# Side-chain swaps in a minibinder against ribosomal protein bL21

A single aspartate, carried on a loop, supplies the only negative charge at the binding site examined here on the large ribosomal subunit protein bL21. Beside it lie strands rich in hydrophobic side chains. The binder was a helical miniprotein of 81 residues.

Target sequence: MYAIIKTGGKQYKVAEGDSVFVEKLDAAEGSEVTFDEVILVANGDDVKVGTPLVDGAKVTAKVEKQGKEKKVVTFKYKPKKHSHSKYGHRQPYTKVTVEKIEA

Starting binder sequence: YGEILEQFIEIYMVLLESDDEREVERVFRKLRRAYARAIAESTGGEISEREARRLLDEARREGIRRHRRRRRLRRRRRRHQ

Folding the sequences together gives this model.
Amino acid sequence: MYAIIKTGGKQYKVAEGDSVFVEKLDAAEGSEVTFDEVILVANGDDVKVGTPLVDGAKVTAKVEKQGKEKKVVTFKYKPKKHSHSKYGHRQPYTKVTVEKIEA
Amino acid sequence: YGEILEQFIEIYMVLLESDDEREVERVFRKLRRAYARAIAESTGGEISEREARRLLDEARREGIRRHRRRRRLRRRRRRHQ
């Protein structure tokens, strides 16, 4: 059984017991968070599809860590812009452990 | 209905991270059926379910292209580190 959640403008495939690094959440380490933006839940042959969200679905997770990623060097979309991306920018993240998928 | 097509692409790209190709195909078919109905209903039938399925097949191909591009960029980053 797994779900696809949307948080921080990004999508994550999650299953119970998974550790996932998501866009930073404003929550204390050790606290519980609920992701209400669930766009798909697959449980064997039962697939619930969000249009845009799966009604009544939520994912409960425990906040394990608030941290920052190592330096990110990425390809830019703006072809006319000269970008010098050598300077480190550490993206904030939240590590969570998925406790329960309710759908 | 463009929002439905974009969400479909987003979901499909997440599914393509899976090693289980049969599961991906099974979920794709269910996703396409549900979203084809949603598109047809949201347009009051101006776009039929048949036409919506064709749009979603095109969106699937776009999702594959985006996924492959993302994988190429990831490999280049690792080699430059």

Nothing was measured at the bench: the structures were computed, and each effect was called from the predicted interface. Each variant was built on the running best and compared with it. Target residues are labelled as such; all others belong to the binder.

## L to G at position 15, Y to R at position 35

Together, these swaps were predicted to lower affinity sharply, and were discarded. Y35, on helix 2, had rested against target V49, G50 and T51 and hydrogen-bonded to the G50 backbone, while L15, on helix 1, had only grazed target Y2 and I4. The variant could not be placed reliably on the target, so its contacts offered no explanation.

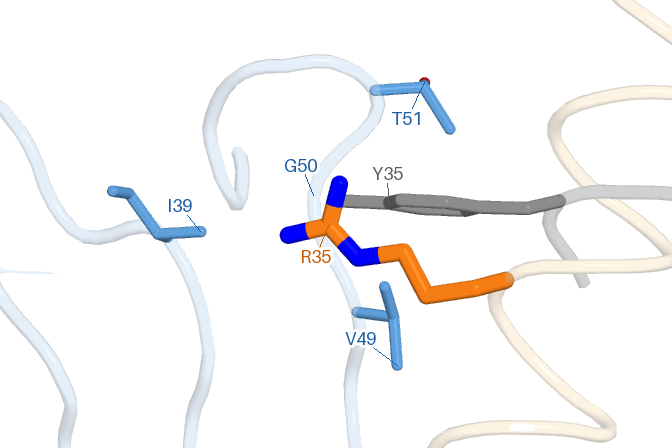
Y to R at position 35 near target V49, G50 and T51, with the old side chain gray, the new one orange and target residues blue. Here and below, any dashes link polar atoms that lie close in one sampled model; the text counts only contacts that most of the models share.

## L to M at position 31

This swap counted as an upgrade to predicted binding and became the running best. On helix 2, leucine had touched target V49; methionine also reached target L40. Its longer, flexible side chain probably fitted this hydrophobic patch more fully.

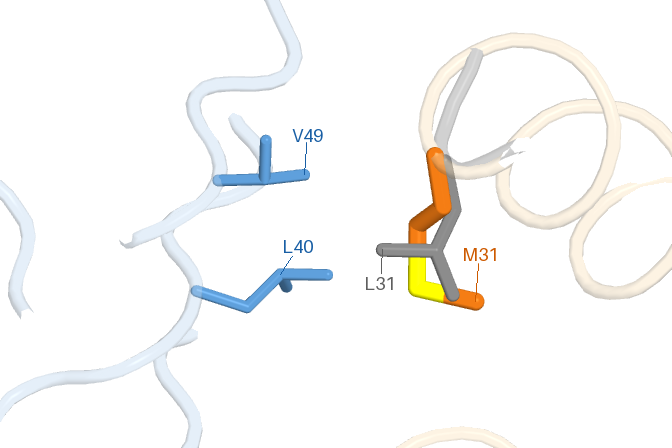
L to M at position 31, with target L40 and V49.

## E to Q at position 10, E to A at position 23, K to R at position 30

With these swaps, the binder was expected to bind more loosely, and none was kept. Q10 lacked the glutamate's salt bridge to target K6, and A23 could not hydrogen-bond to target Y2. R30 gained a salt bridge to target D45, but R26 lost its own, suggesting an exchange of partners with little net benefit.

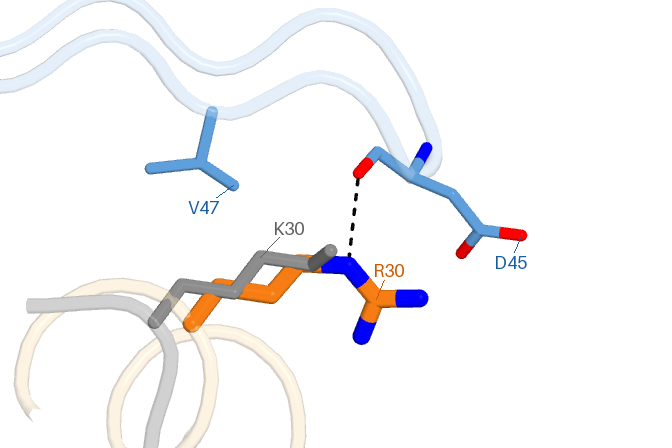
K to R at position 30, with target D45 and V47.

## E to D at position 17

This variant's predicted affinity seemed about equal to that of the running best, which stayed in place. Neither acidic side chain made steady contact with the target from helix 1.

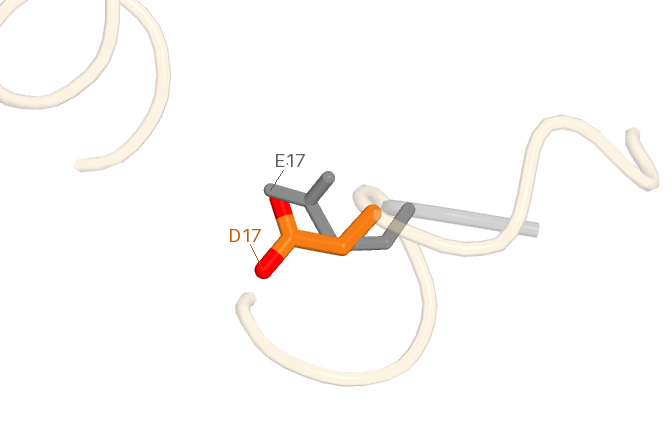
E to D at position 17, with no target residue close enough to draw.

## Q to T at position 7, L to V at position 15, K to F at position 30

The prediction for this set was reduced binding, and it was dropped. Q7, on helix 1, had lain against target I39 and P52 and hydrogen-bonded to the backbone of target G50 and P52; the shorter threonine lost touch. V15 only brushed target Y2 and I4, where leucine had packed, and F30 retained target V47 but left D45.

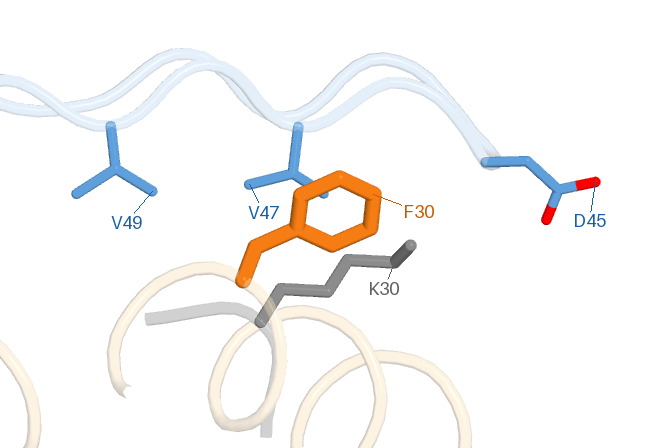
K to F at position 30, with target D45, V47 and V49.

## E to S at position 23

When this swap was modelled, the complex was destabilized, so glutamate stayed. Serine, apparently too short, lost the hydrogen bond from helix 2 to target Y2, and L15 slipped off target I4.

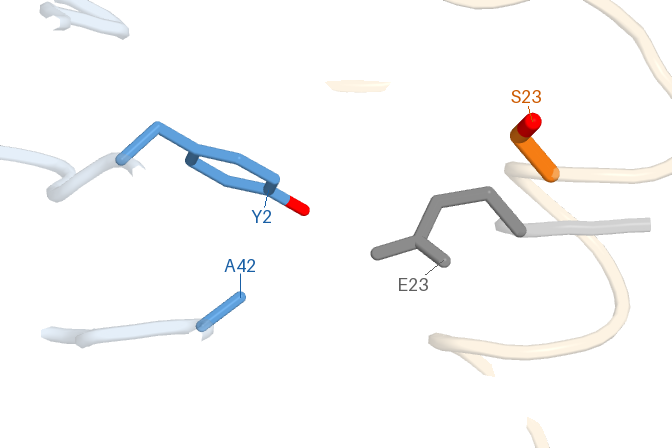
E to S at position 23, with target Y2 and A42.

## I to L at position 11, R to D at position 26, M to V at position 31

Predicted affinity fell when the binder carried these swaps, and they were set aside. The pose shifted, with L11 adding contact to target I4 and Q11. However, D26 put a negative charge beside target D45 in place of a salt bridge, and V31 no longer reached target L40. Either could have contributed.

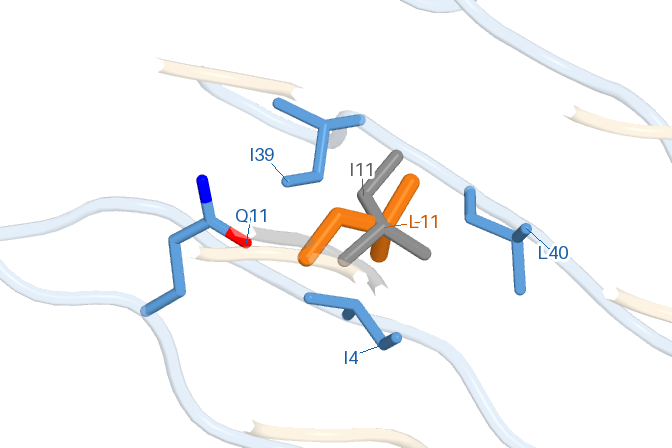
I to L at position 11, with target I4, Q11, I39 and L40.

## M to F at position 31, L to I at position 73, R to K at position 77

This combination was a severe downgrade to predicted binding and was not retained. F31 touched target L40 but lost V49, and Y35 came off target T51. Positions 73 and 77, on helix 3, made no steady target contact, so the rigid ring was the likeliest, though unproven, cause.

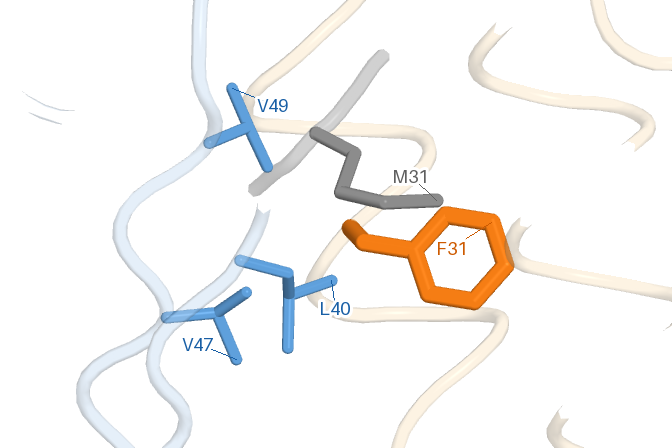
M to F at position 31, with target L40, V47 and V49.

## E to R at position 10, Y to F at position 35, A to V at position 38

Once these swaps were made, the modelled binder held far more loosely, and the running best stood. R10 forfeited the salt bridge to target K6. F35, lacking a hydroxyl, lost the hydrogen bond to target G50 and touched only V49. Closer packing of V38 on target T51 evidently did not compensate.

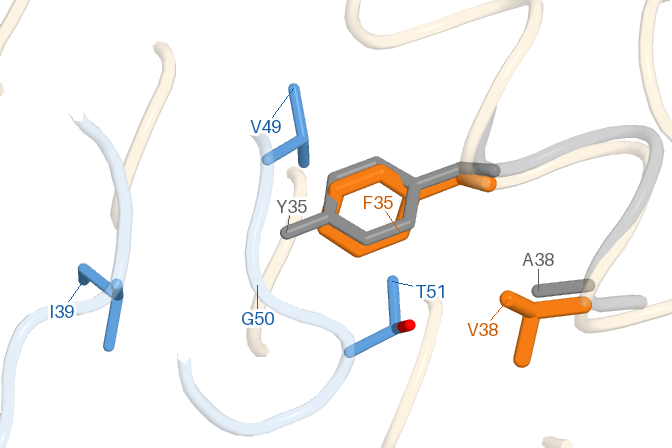
Y to F at position 35 and A to V at position 38, with target V49, G50 and T51.

## K to A at position 30, S to E at position 42

This variant appeared to have higher predicted affinity and became the running best. A30 gave up lysine's contact with target D45 but stayed on V47, while position 42 remained off the interface. E23 now packed against target Y2, and V27 against target L40. The smaller side chain may have let helix 2 settle closer, though neither swap was tested alone.

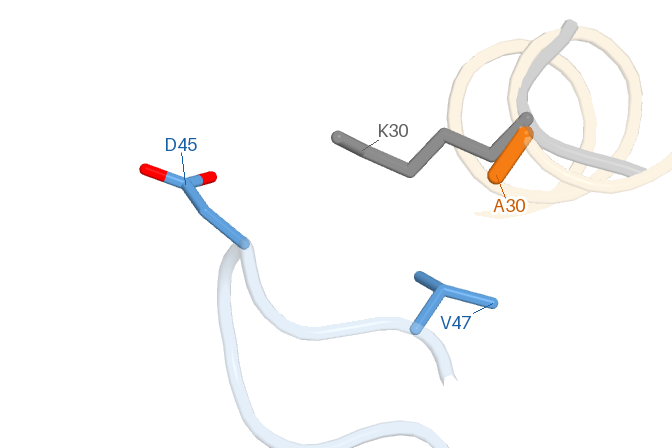
K to A at position 30, with target D45 and V47.

## E to K at position 23, Y to N at position 35

The predicted call was greatly reduced binding, and both swaps were abandoned. K23 lost hold of target Y2, and the small N35 merely skimmed target V49, G50 and T51. Q7 also lost its hydrogen bond to target G50, so the interface seemed loosened at both ends.

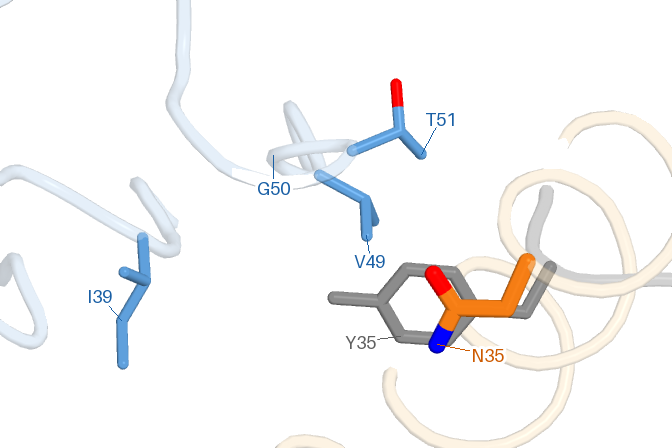
Y to N at position 35, with target V49, G50 and T51.

## D to V at position 19, L to I at position 56, R to H at position 79

Modelling these swaps stabilized the complex, and all were carried forward. In the loop after helix 1, V19 packed on target Y2, which aspartate had not engaged, and S18 met target K13. Positions 56 and 79 stayed off the interface, making valine against the aromatic ring the plausible source, although it was not isolated.

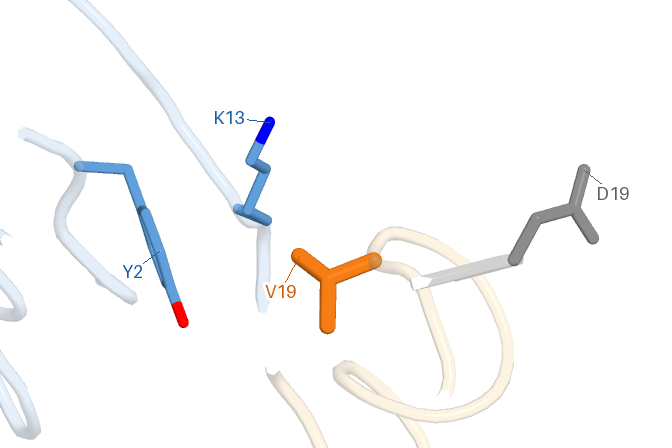
D to V at position 19, with target Y2 and K13 and the old binder laid onto the new pose.

## E to T at position 10, E to F at position 23, Q to W at position 81

A binder carrying this set was expected to lose much of its affinity, and it went no further. F23 packed on target Y2 and A42 but could not supply glutamate's hydrogen bond. T10 still touched target Q11, and terminal W81 made no steady contact. Helix 1 also lost packing against target K13, I39 and L40.

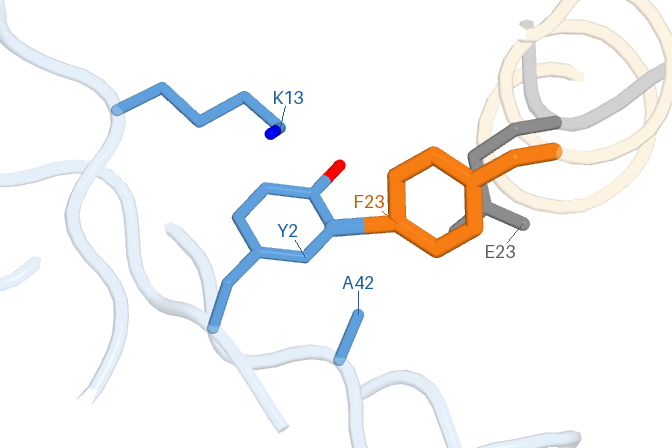
E to F at position 23, with target Y2, K13 and A42.

## S to E at position 18

This swap was roughly neutral for predicted binding and was not adopted. Glutamate lay against target K13, as serine had, without forming a salt bridge.

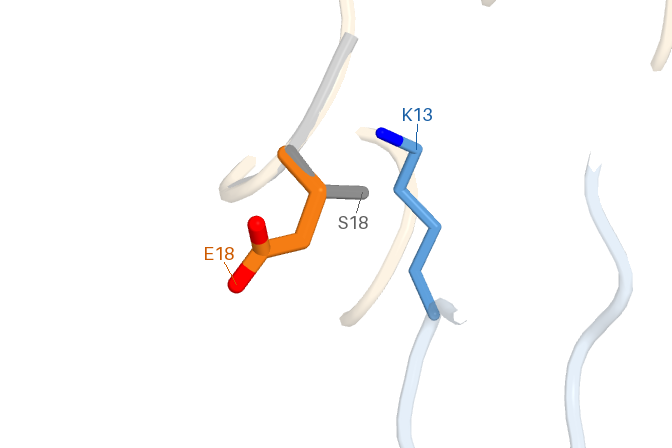
S to E at position 18, with target K13.

## A to G at position 36, E to R at position 41

With this pair, the binder was predicted to bind much as before, leaving the running best unchanged. Neither helix 2 position engaged the target before or after.

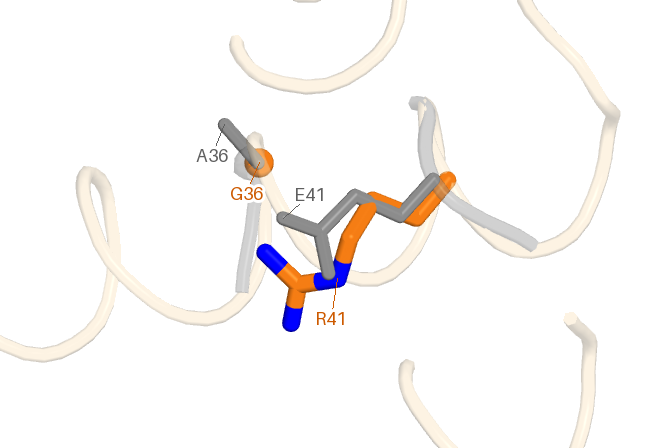
A to G at position 36 and E to R at position 41, with no target residue close enough to draw.

## E to V at position 10, M to Y at position 31, A to F at position 38

This variant's computed affinity looked far lower, and it was discarded. V10 still touched target Q11, Y31 target L40 and V49, and F38 target T51, although V27 left target L40. The contacts explained little; the larger rings may have crowded helix 2.

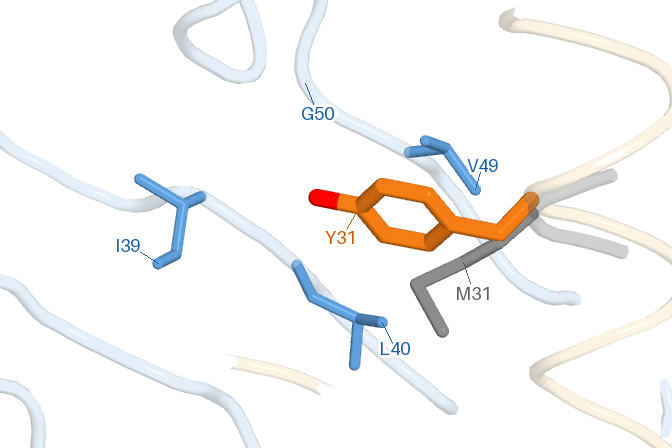
M to Y at position 31, with target I39, L40, V49 and G50.

## R to S at position 26, H to M at position 80, Q to L at position 81

These swaps were predicted to reduce binding and were not kept. S26 lost the salt bridge to target D45, the probable cause, since positions 80 and 81 made no steady target contact in either form.

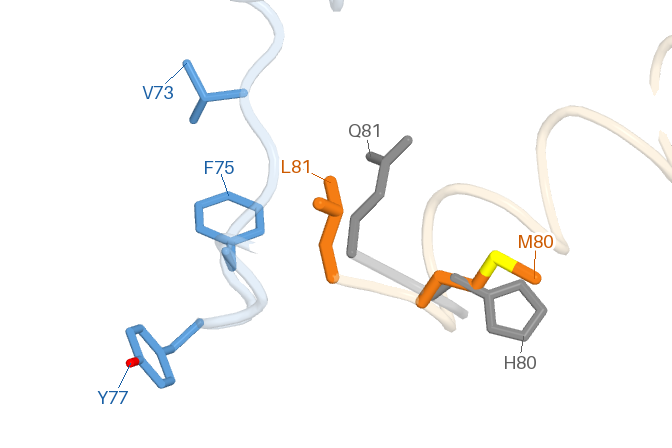
H to M at position 80 and Q to L at position 81, with target V73, F75 and Y77.

## I to T at position 11

The modelled complex was essentially unaffected by this swap, and isoleucine remained. Threonine left target L40 but kept I39, reached I4 and hydrogen-bonded to target Q11. Losses at Q7, E10 and V14 may have offset those gains.

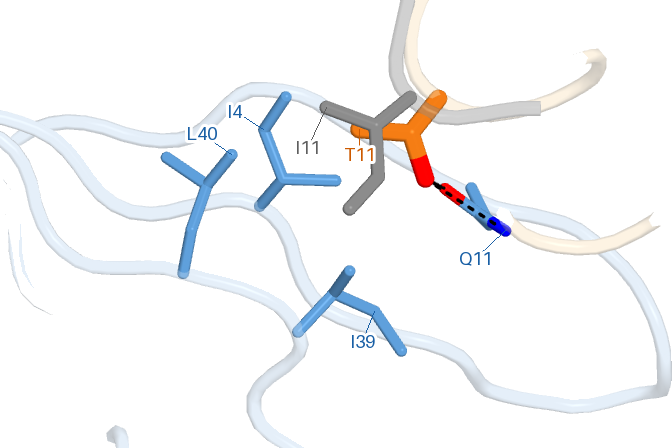
I to T at position 11, with target I4, Q11, I39 and L40.

## I to Y at position 11, H to F at position 80, Q to F at position 81

Predicted affinity dropped steeply with these swaps, which were discarded. Y11 traded target L40 for Q11, and Q7 lost target I39 and its hydrogen bonds to the G50 and P52 backbone. As positions 80 and 81 remained unengaged, the bulky tyrosine probably displaced Q7.

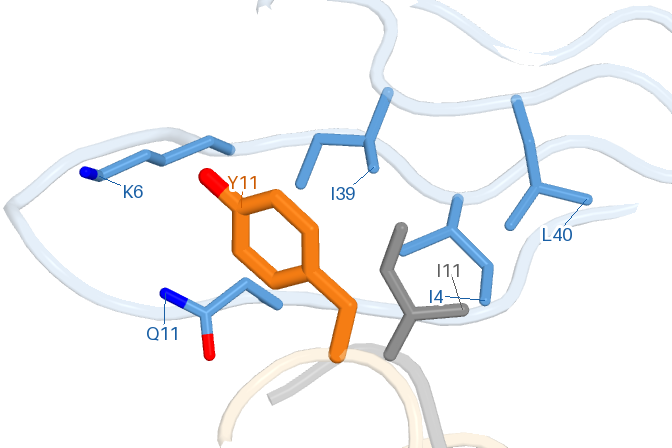
I to Y at position 11, with target I4, K6, Q11, I39 and L40.

## What the predictions favored

The best design was the variant that introduced V19, I56 and H79, having inherited A30, M31 and E42. Its interface was confidently modelled, and its predicted binding was far better than the starting binder's.

Final binder sequence: YGEILEQFIEIYMVLLESVDEREVERVFRAMRRAYARAIAEETGGEISEREARRLIDEARREGIRRHRRRRRLRRRRRHHQ

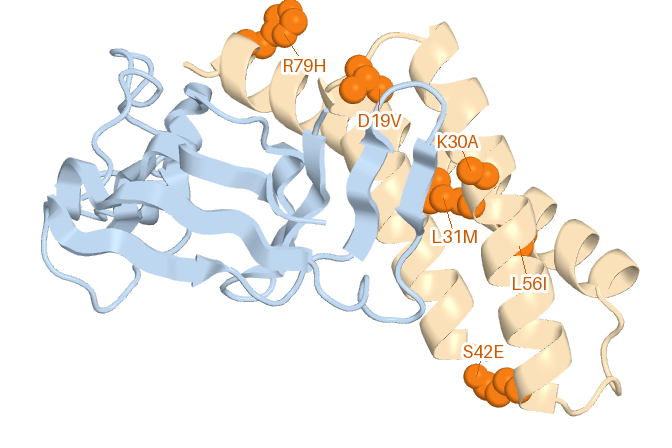
The final complex, with the target pale blue, the binder pale orange and side chains that differ from the start as orange spheres.

The predictions favored moderately sized hydrophobic side chains against the target's strands: methionine at 31 across target L40 and V49, isoleucine at 11 on target I39 (threonine was tolerated), and V14 and L15 over target I4. Alanine at 30 and valine at 19 also appeared suitable, though each arrived with other swaps.

Around this core, they favored polar side chains with enough reach: Q7 and Y35 for the backbone of the target loop at G50, E23 for target Y2, and R26 for target D45. Variants fared worse when they replaced these residues, including with an acid facing target D45, or put aromatic rings at 11, 31 or 38. Most of that evidence came from combined swaps, with only the loss at position 23 shown in isolation.